Client: The target is an acylphosphatase-like domain-containing protein from Neoptera.

Target sequence: MGVRELQLTSPLVSVEFEVFGYFEGAYFKRYCKEECNKLGVGGWVKTSARGTIIGKLEGPRTRVDQMISWLSYCGSPGSQIDQCRLYNHEYLRRPEFRSFSIRF

Starting nanobody, numbered sequentially: QVQLQESGGGLVQAGGSLRLSCAASGSISSNNVMGWYRQAPGKEREFVAAILSSGTAYYADSVKGRFTISRDNAKNTVYLQMNSLKPEDTAVYYCAVMDLGYNGDRYWGQGTQVTVSS

The predicted pose of the binder on its target:
């Protein structure tokens, strides 16, 4: 992301996600939190009952888009990402999260 | 079904440049991620760069500042401009598309060889 993009008001958005794949031993949730912290994206992530990675992202649209690319394309070292589904994309008036957390 | 056609690979000296292209055809939603992975002999396939249909790009740390990803949504085509190439960039480069608007499936190209000589 360049400085010129930061000069434009990026709308505040949220989106929910579910990532399918193989994550054993890859510390995917820890890397996800680290990347969100780096990008200033709030929200949460957890492992679902069926073993997928689910969560919610909140932030400026450009930063949330970067996290979507990470979740769907990059992932953590050793992870295998087979599918990434997005749900409930919303525009927000004010932040609902102060940080990004791992839930259990 | 989505089909991917890659081009632009080849042999180049260290410090040189190459531009890869990949055209996607078939039924793909407007909400997608296109990009590149690479695989060197004896190594696992690794992420290089990706770009959403919105134009937002994301890069692996190893290529930041040297590689630029871009796309033409009208042609469903993604480009990778690779500058300041190093021997460690030698790999088969695979185009891939993740269709975020449907079931979230990923589609792969056949790969194009990039070889960087010292």
């Amino acid at each position: 992301m360049g400085v010129r993009e930061l000069q434009l008001t990026s709308p505040l958005v949220s989106v929910e996600f579910e990532v399918f794949g193989y994550f054993e031993g890859a510390y995917f949730k820890r890397y996800c939190k680290e990347e969100c912290n780096k990008l200033g994206v709030g929200g949460w992530v957890k492992t679902s009952a069926r073993g997928t990675i689910i969560g919610k992202l909140e932030g400026p649209r450009t930063r949330v888009d970067q996290m979507i690319s990470w979740l769907s394309y990059c992932g953590s070292p050793g992870s295998q990402i087979d599918q990434c589904r997005l749900y409930n994309h919303e525009y927000l008036r004010r932040p609902e999260f102060r940080s990004f957390s791992i839930r259990f | 079904q989505v089909q991917l056609q890659e081009s632009g690979g080849g042999l180049v000296q260290a410090g040189g440049s190459l531009r890869l292209s990949c055209a996607a055809s078939g039924s793909i939603s407007s909400n997608n991620v296109m990009g590149w992975y690479r695989q060197a002999p004896g190594k696992e396939r690794e992420f290089v760069a990706a770009i959403l249909s919105s134009g937002t790009a994301y890069y692996a740390d190893s290529v930041k500042g040297r590689f630029t990803i871009s796309r033409d949504n009208a042609k469903n085509t993604v480009y990778l401009q690779m500058n300041s190439l190093k021997p460690e960039d030698t790999a088969v480069y695979y185009c891939a598309v993740m269709d975020l608007g449907y079931n979230g499936d990923r589609y792969w190209g056949q790969g194009t060889q990039v070889t960087v000589s010292s």

Consultant: Every structure and effect here comes from prediction, and none is confirmed by experiment.

Client: What does G35T+L100N+D105Y do to the nanobody in the first round?

Consultant: The predicted effect is strongly negative, with no reliable pose. In the starting parent, G35 in CDR1 hydrogen-bonds through its backbone to target Y73. In CDR3, L100 rests on the target's strand at C84 and L86, and D105 bonds to its Q83. Crowding or the loss of either CDR3 contact could be responsible.

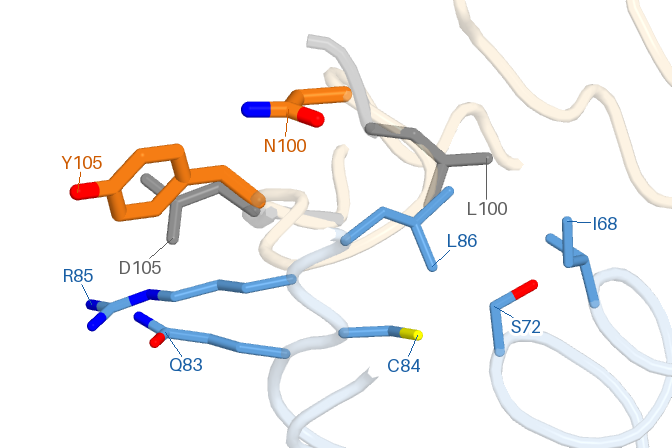
L100N+D105Y overlaid on the parent's pose near target Q83, C84 and L86, with old side chains gray, new ones orange and target residues blue. Dashes in these pictures mark polar contacts in a single prediction; only those that persist from model to model count as bonds in the text.

Client: And V33L+D99L?

Consultant: The modelled interface deteriorates sharply, and the binder's placement becomes uncertain. V33 in CDR1 lies against target Y73, while D99 has no lasting target contact. Removing that charge might disturb CDR3, but the effects cannot be separated.

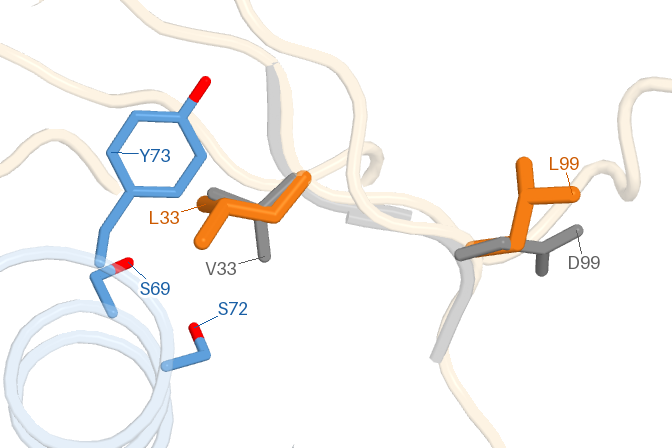
V33L+D99L overlaid on the parent's pose near target S69, S72 and Y73.

Client: How about L52F+G104T?

Consultant: It is far inferior by the score and yields no dependable structure. L52 in CDR2 meets the target's helix at D65, I68 and S69, and G104 grazes its strand. Phenylalanine may fit poorly, or threonine may restrict a backbone that needs glycine's flexibility.

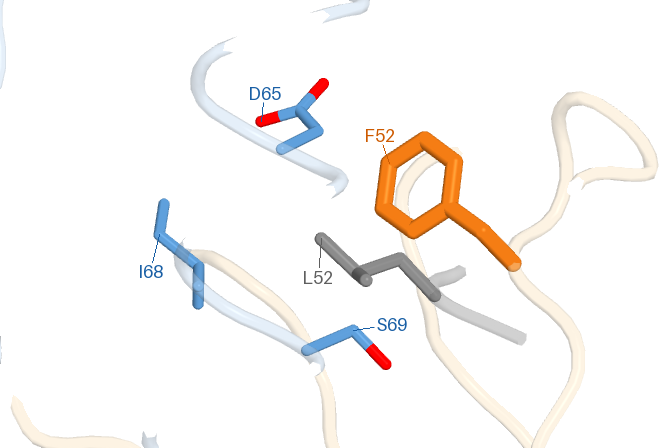
L52F beside target D65, I68 and S69.

Client: What comes of G35N+S54I?

Consultant: This is computed to be highly unfavorable, leaving the pose unresolved. Isoleucine cannot supply the hydrogen bond from S54 in CDR2 to target D65, and asparagine adds bulk where glycine adjoins target Y73.

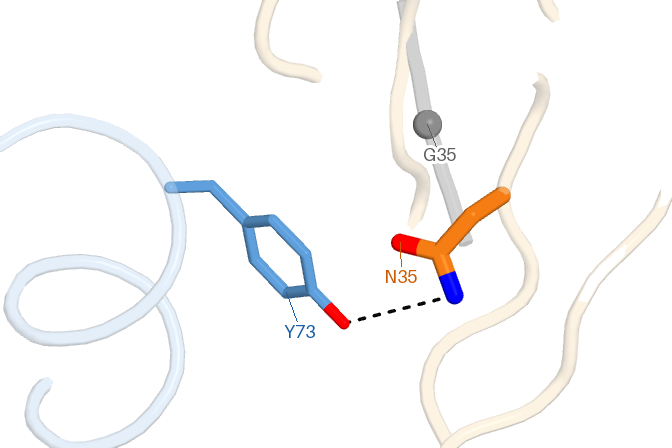
G35N beside target Y73.

Client: What about V33Y+G35L?

Consultant: The predicted effect is heavily negative, with no trustworthy placement. Both parent residues contact target Y73 and both replacements are larger, so they plausibly crowd its ring.

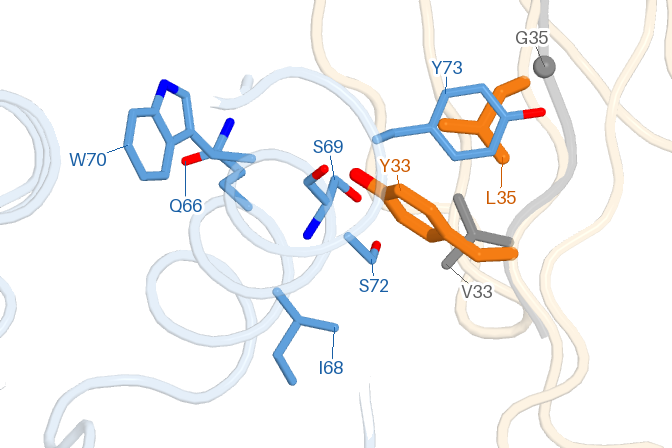
V33Y+G35L overlaid on the parent's pose near target S69, S72 and Y73.

Client: And A50R+S54T+T56Y, all in CDR2?

Consultant: The modelled interface deteriorates severely, and no clear pose emerges. Small A50 sits against target Y73, where a long, charged arginine may not fit. The other changes alter the hydroxyl side chains that bond to target D65, so blame stays uncertain.

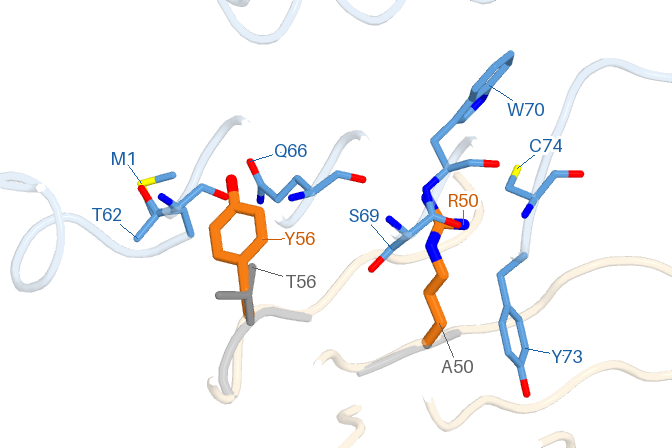
T56Y+A50R overlaid on the parent's pose near target T62, Q66 and Y73.

Client: How does L100F+R106K fare?

Consultant: It is superior by the score and becomes the parent. F100 keeps leucine's contacts with target C84 and L86 and also reaches I68 and S72, so the ring appears to bridge strand and helix. K106 bonds to the backbone of target I81, whereas arginine bonded to that of S72. Binder N103 also engages target Q83 and R85. Neither change earns the credit alone.

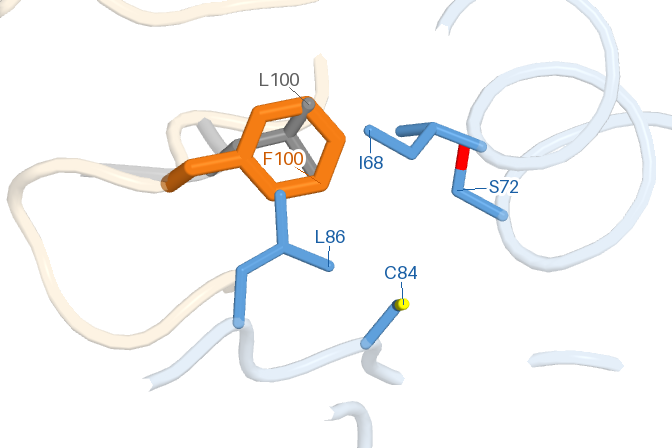
L100F among target I68, S72, C84 and L86.

Client: What does L52W+T56L do to that parent?

Consultant: The pair is computed to be unfavorable. W52 adds hydrogen bonds to target S69 and the D65 backbone, and L56 spreads over target T62, D65 and Q66. However, binder positions 54 and 56 both stop bonding to D65, which may outweigh those gains here.

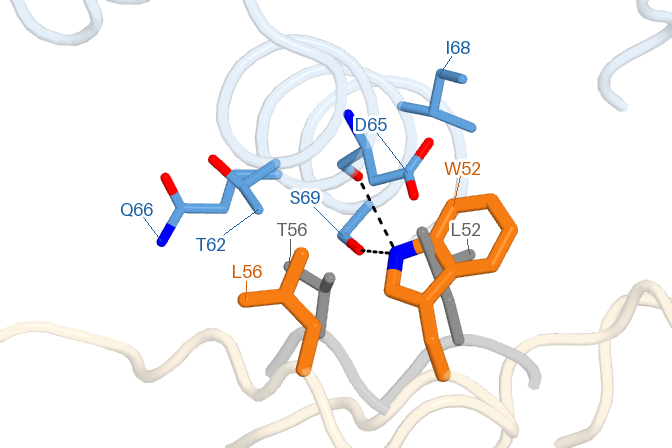
L52W+T56L beside target T62, D65, Q66, I68 and S69.

Client: And M34D+T56S?

Consultant: By the score, it is greatly inferior. S56 preserves threonine's bond to target D65, and binder position 34 only brushes target Y73 before and after, so these contacts explain little. That methionine usually points into a nanobody's core, where a charge could unsettle the fold.

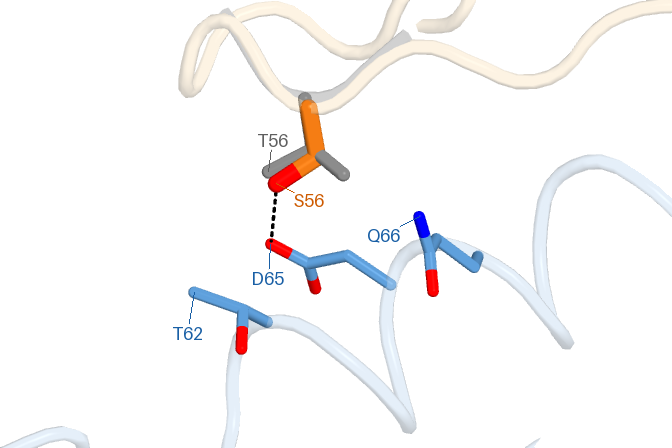
T56S beside target T62, D65 and Q66.

Client: What happens with G35Y+A96L?

Consultant: The predicted effect is strongly negative, without a credible pose. G35 and A96, at the base of CDR3, both bond to target Y73 through their backbones. Larger side chains probably block that close approach.

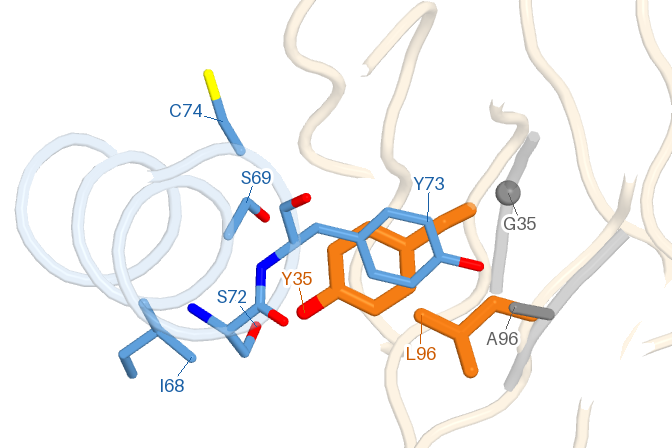
G35Y+A96L overlaid on the parent's pose near target S72, Y73 and C74.

Client: And G35I+S54D?

Consultant: The modelled interface deteriorates drastically, with no settled placement. Isoleucine puts a branched side chain beside target Y73, while aspartate replaces a hydrogen-bond donor to target D65 with a like charge. Either could be costly.

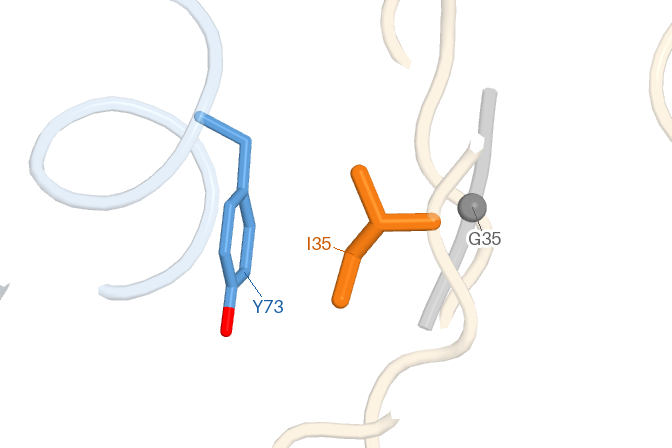
G35I beside target Y73.

Client: What about V33L+T56L+D99L?

Consultant: It is computed to be very unfavorable and gives no reliable pose. Leucine cannot keep T56's bond to target D65, but V33L+D99L has already fared as badly without that change. Suspicion falls on that pair, without separating its members.

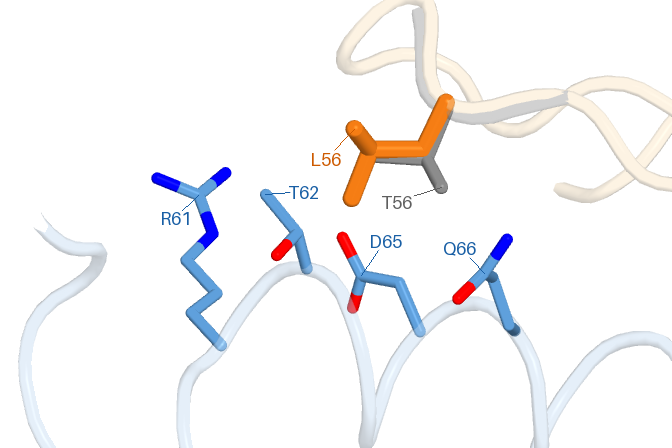
T56L overlaid on the parent's pose near target T62, D65 and Q66.

Client: How does V33L+L52W+Y102G turn out?

Consultant: The modelled interface improves, and this becomes the parent. L33 still lies against target Y73, adds a backbone bond to it and reaches S69. W52 covers target D65 and I68 and bonds to S69 and the D65 backbone, pairing a broad ring with a donor that leucine lacks. Binder position 102 makes no steady contact either way.

Binder S54 and T56 lose their bonds to target D65, and G35 its bond to Y73, so these appear dispensable here. Since L33 is tolerated, D99L becomes the likelier culprit in the earlier rounds.

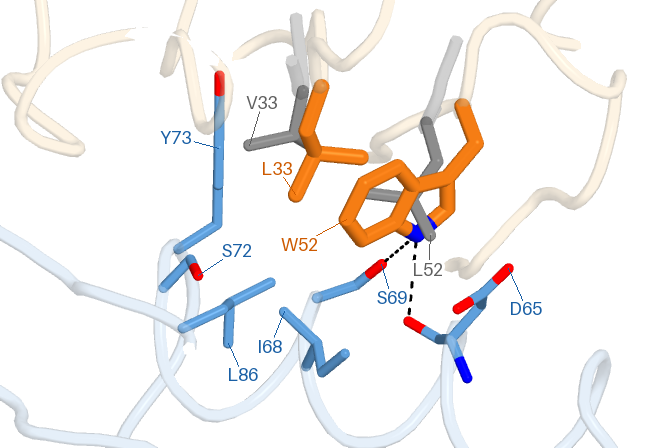
L52W+V33L beside target D65, I68, S69 and Y73.

Client: And Y58L+F100Y?

Consultant: That variant is inferior by the score. In CDR2, L58 retains contact with target S69 and W70 but loses tyrosine's hydrogen bond to E35 and its contact with Q66. Y100 keeps phenylalanine's packing and adds a bond to target S72, which suggests, without proving, that the cost lies at binder position 58.

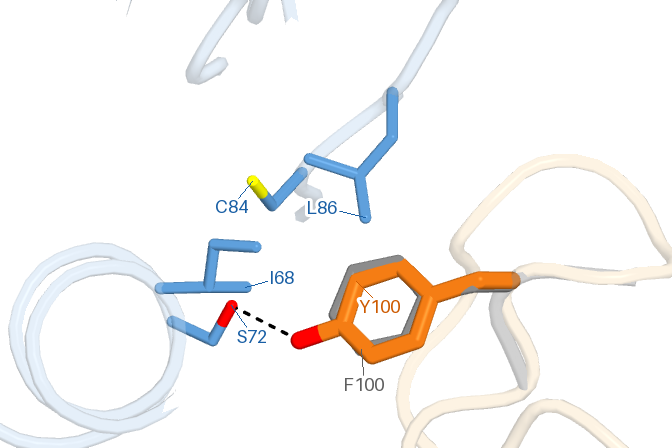
F100Y among target I68, S72, C84 and L86.

Client: What does M34I+M98Q do?

Consultant: The predicted effect is about neutral, and the parent stays. I34, still hydrophobic, hardly meets target Y73. Q98 in CDR3 keeps methionine's contacts with that tyrosine and trades packing on target S72 for a bond to the C84 backbone. Binder D105 loses its bond to target Q83, so gains and losses may cancel.

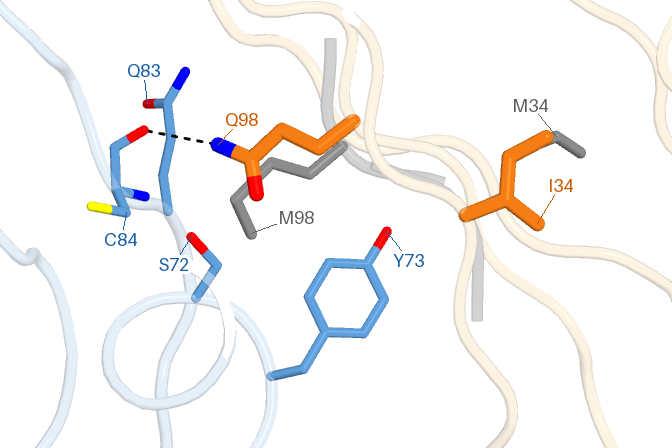
M98Q+M34I near target S72, Y73, Q83 and C84.

Client: And T56L+G101D?

Consultant: This is computed to be favorable and is carried forward. L56 adds target D65 to threonine's contacts with T62 and Q66, and binder F100 regains target S72. Unlike in the earlier rounds with T56L, this parent's threonine has no bond to D65 to lose, which may explain the difference. D101 has no steady target contact, though it could shape CDR3.

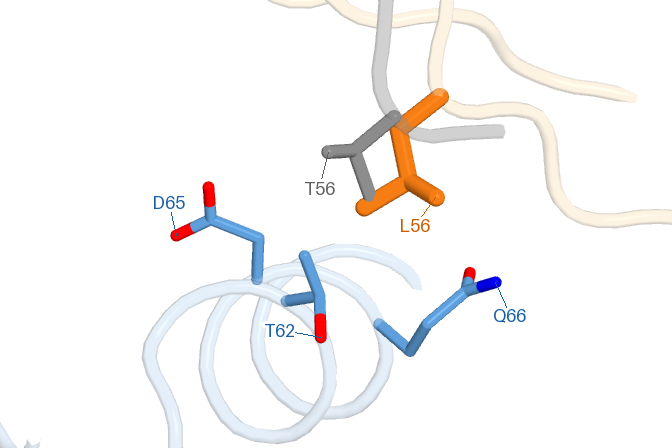
T56L beside target T62, D65 and Q66.

Client: What about L33I+F100W+N103D?

Consultant: The modelled interface deteriorates badly, and the pose becomes uncertain. Isoleucine branches closer to the backbone than L33, which lies on target S69 and Y73. Tryptophan may overfill F100's space between helix and strand, and aspartate adds charge where N103's backbone bonds to target Q83. Any of these could matter.

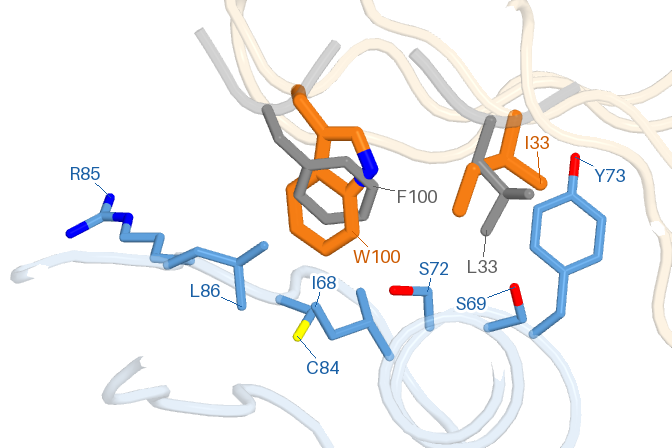
F100W+L33I overlaid on the parent's pose near target I68, S69, Y73, C84 and L86.

Client: And W52F+L56S?

Consultant: By the score, it is far inferior. F52 still touches target D65 and I68 but lacks tryptophan's ring nitrogen and its hydrogen bonds. S56 gives up nearly all of leucine's packing, and binder Y58 loses target E35 and W70. CDR2's hold on the helix seems to loosen broadly.

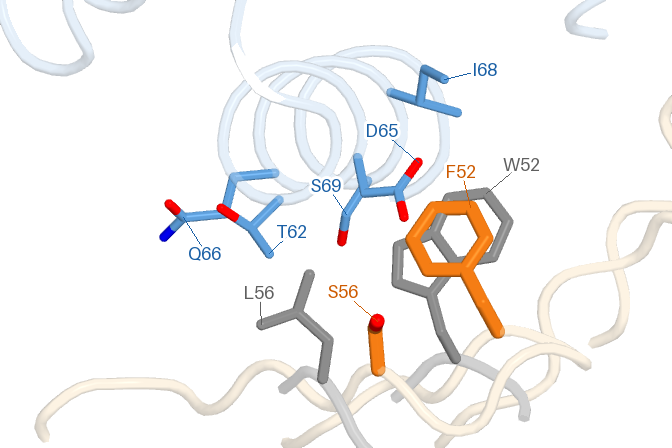
W52F+L56S beside target T62, D65, Q66, I68 and S69.

Client: Which design is best overall?

Consultant: The one carrying V33L+L52W+T56L+L100F+G101D+Y102G+R106K. It is far superior to the start by the score, and its interface is confidently predicted.

Final sequence: QVQLQESGGGLVQAGGSLRLSCAASGSISSNNLMGWYRQAPGKEREFVAAIWSSGLAYYADSVKGRFTISRDNAKNTVYLQMNSLKPEDTAVYYCAVMDFDGNGDKYWGQGTQVTVSS

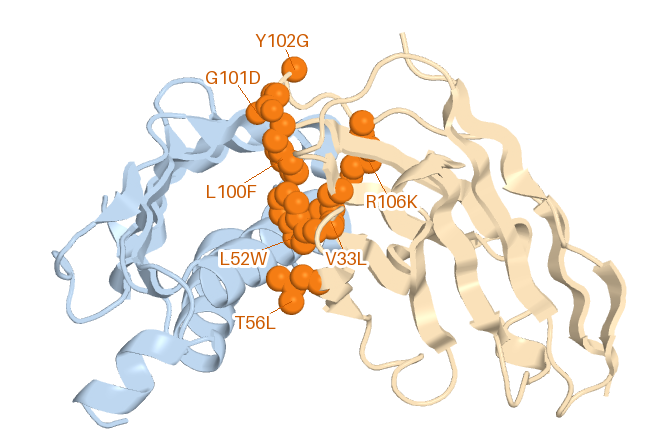
The final complex, with the target pale blue, the binder pale orange and side chains that differ from the start as orange spheres.

Client: What does this target want from a binder?

Consultant: The predictions favor enclosing target Y73 with the binder's hydrophobic L33, aromatic framework residues Y37 and F47, and M98, where glutamine also seems tolerated. Small residues at binder positions 35, 50 and 96 appear to leave the ring room.

Along the target's helix, they favor a large hydrogen-bond donor such as W52, hydrophobic packing from L56, and Y58 reaching target E35. Toward the strand, they favor an aromatic F100 spanning target I68, C84 and L86, with binder residues 103 to 106 supplying hydrogen bonds.

They argue against replacing binder G35, since every such variant loses its pose, and against charge at 34, leucine at 99 or phenylalanine at 52. Because every round combines changes, each of these preferences remains an inference.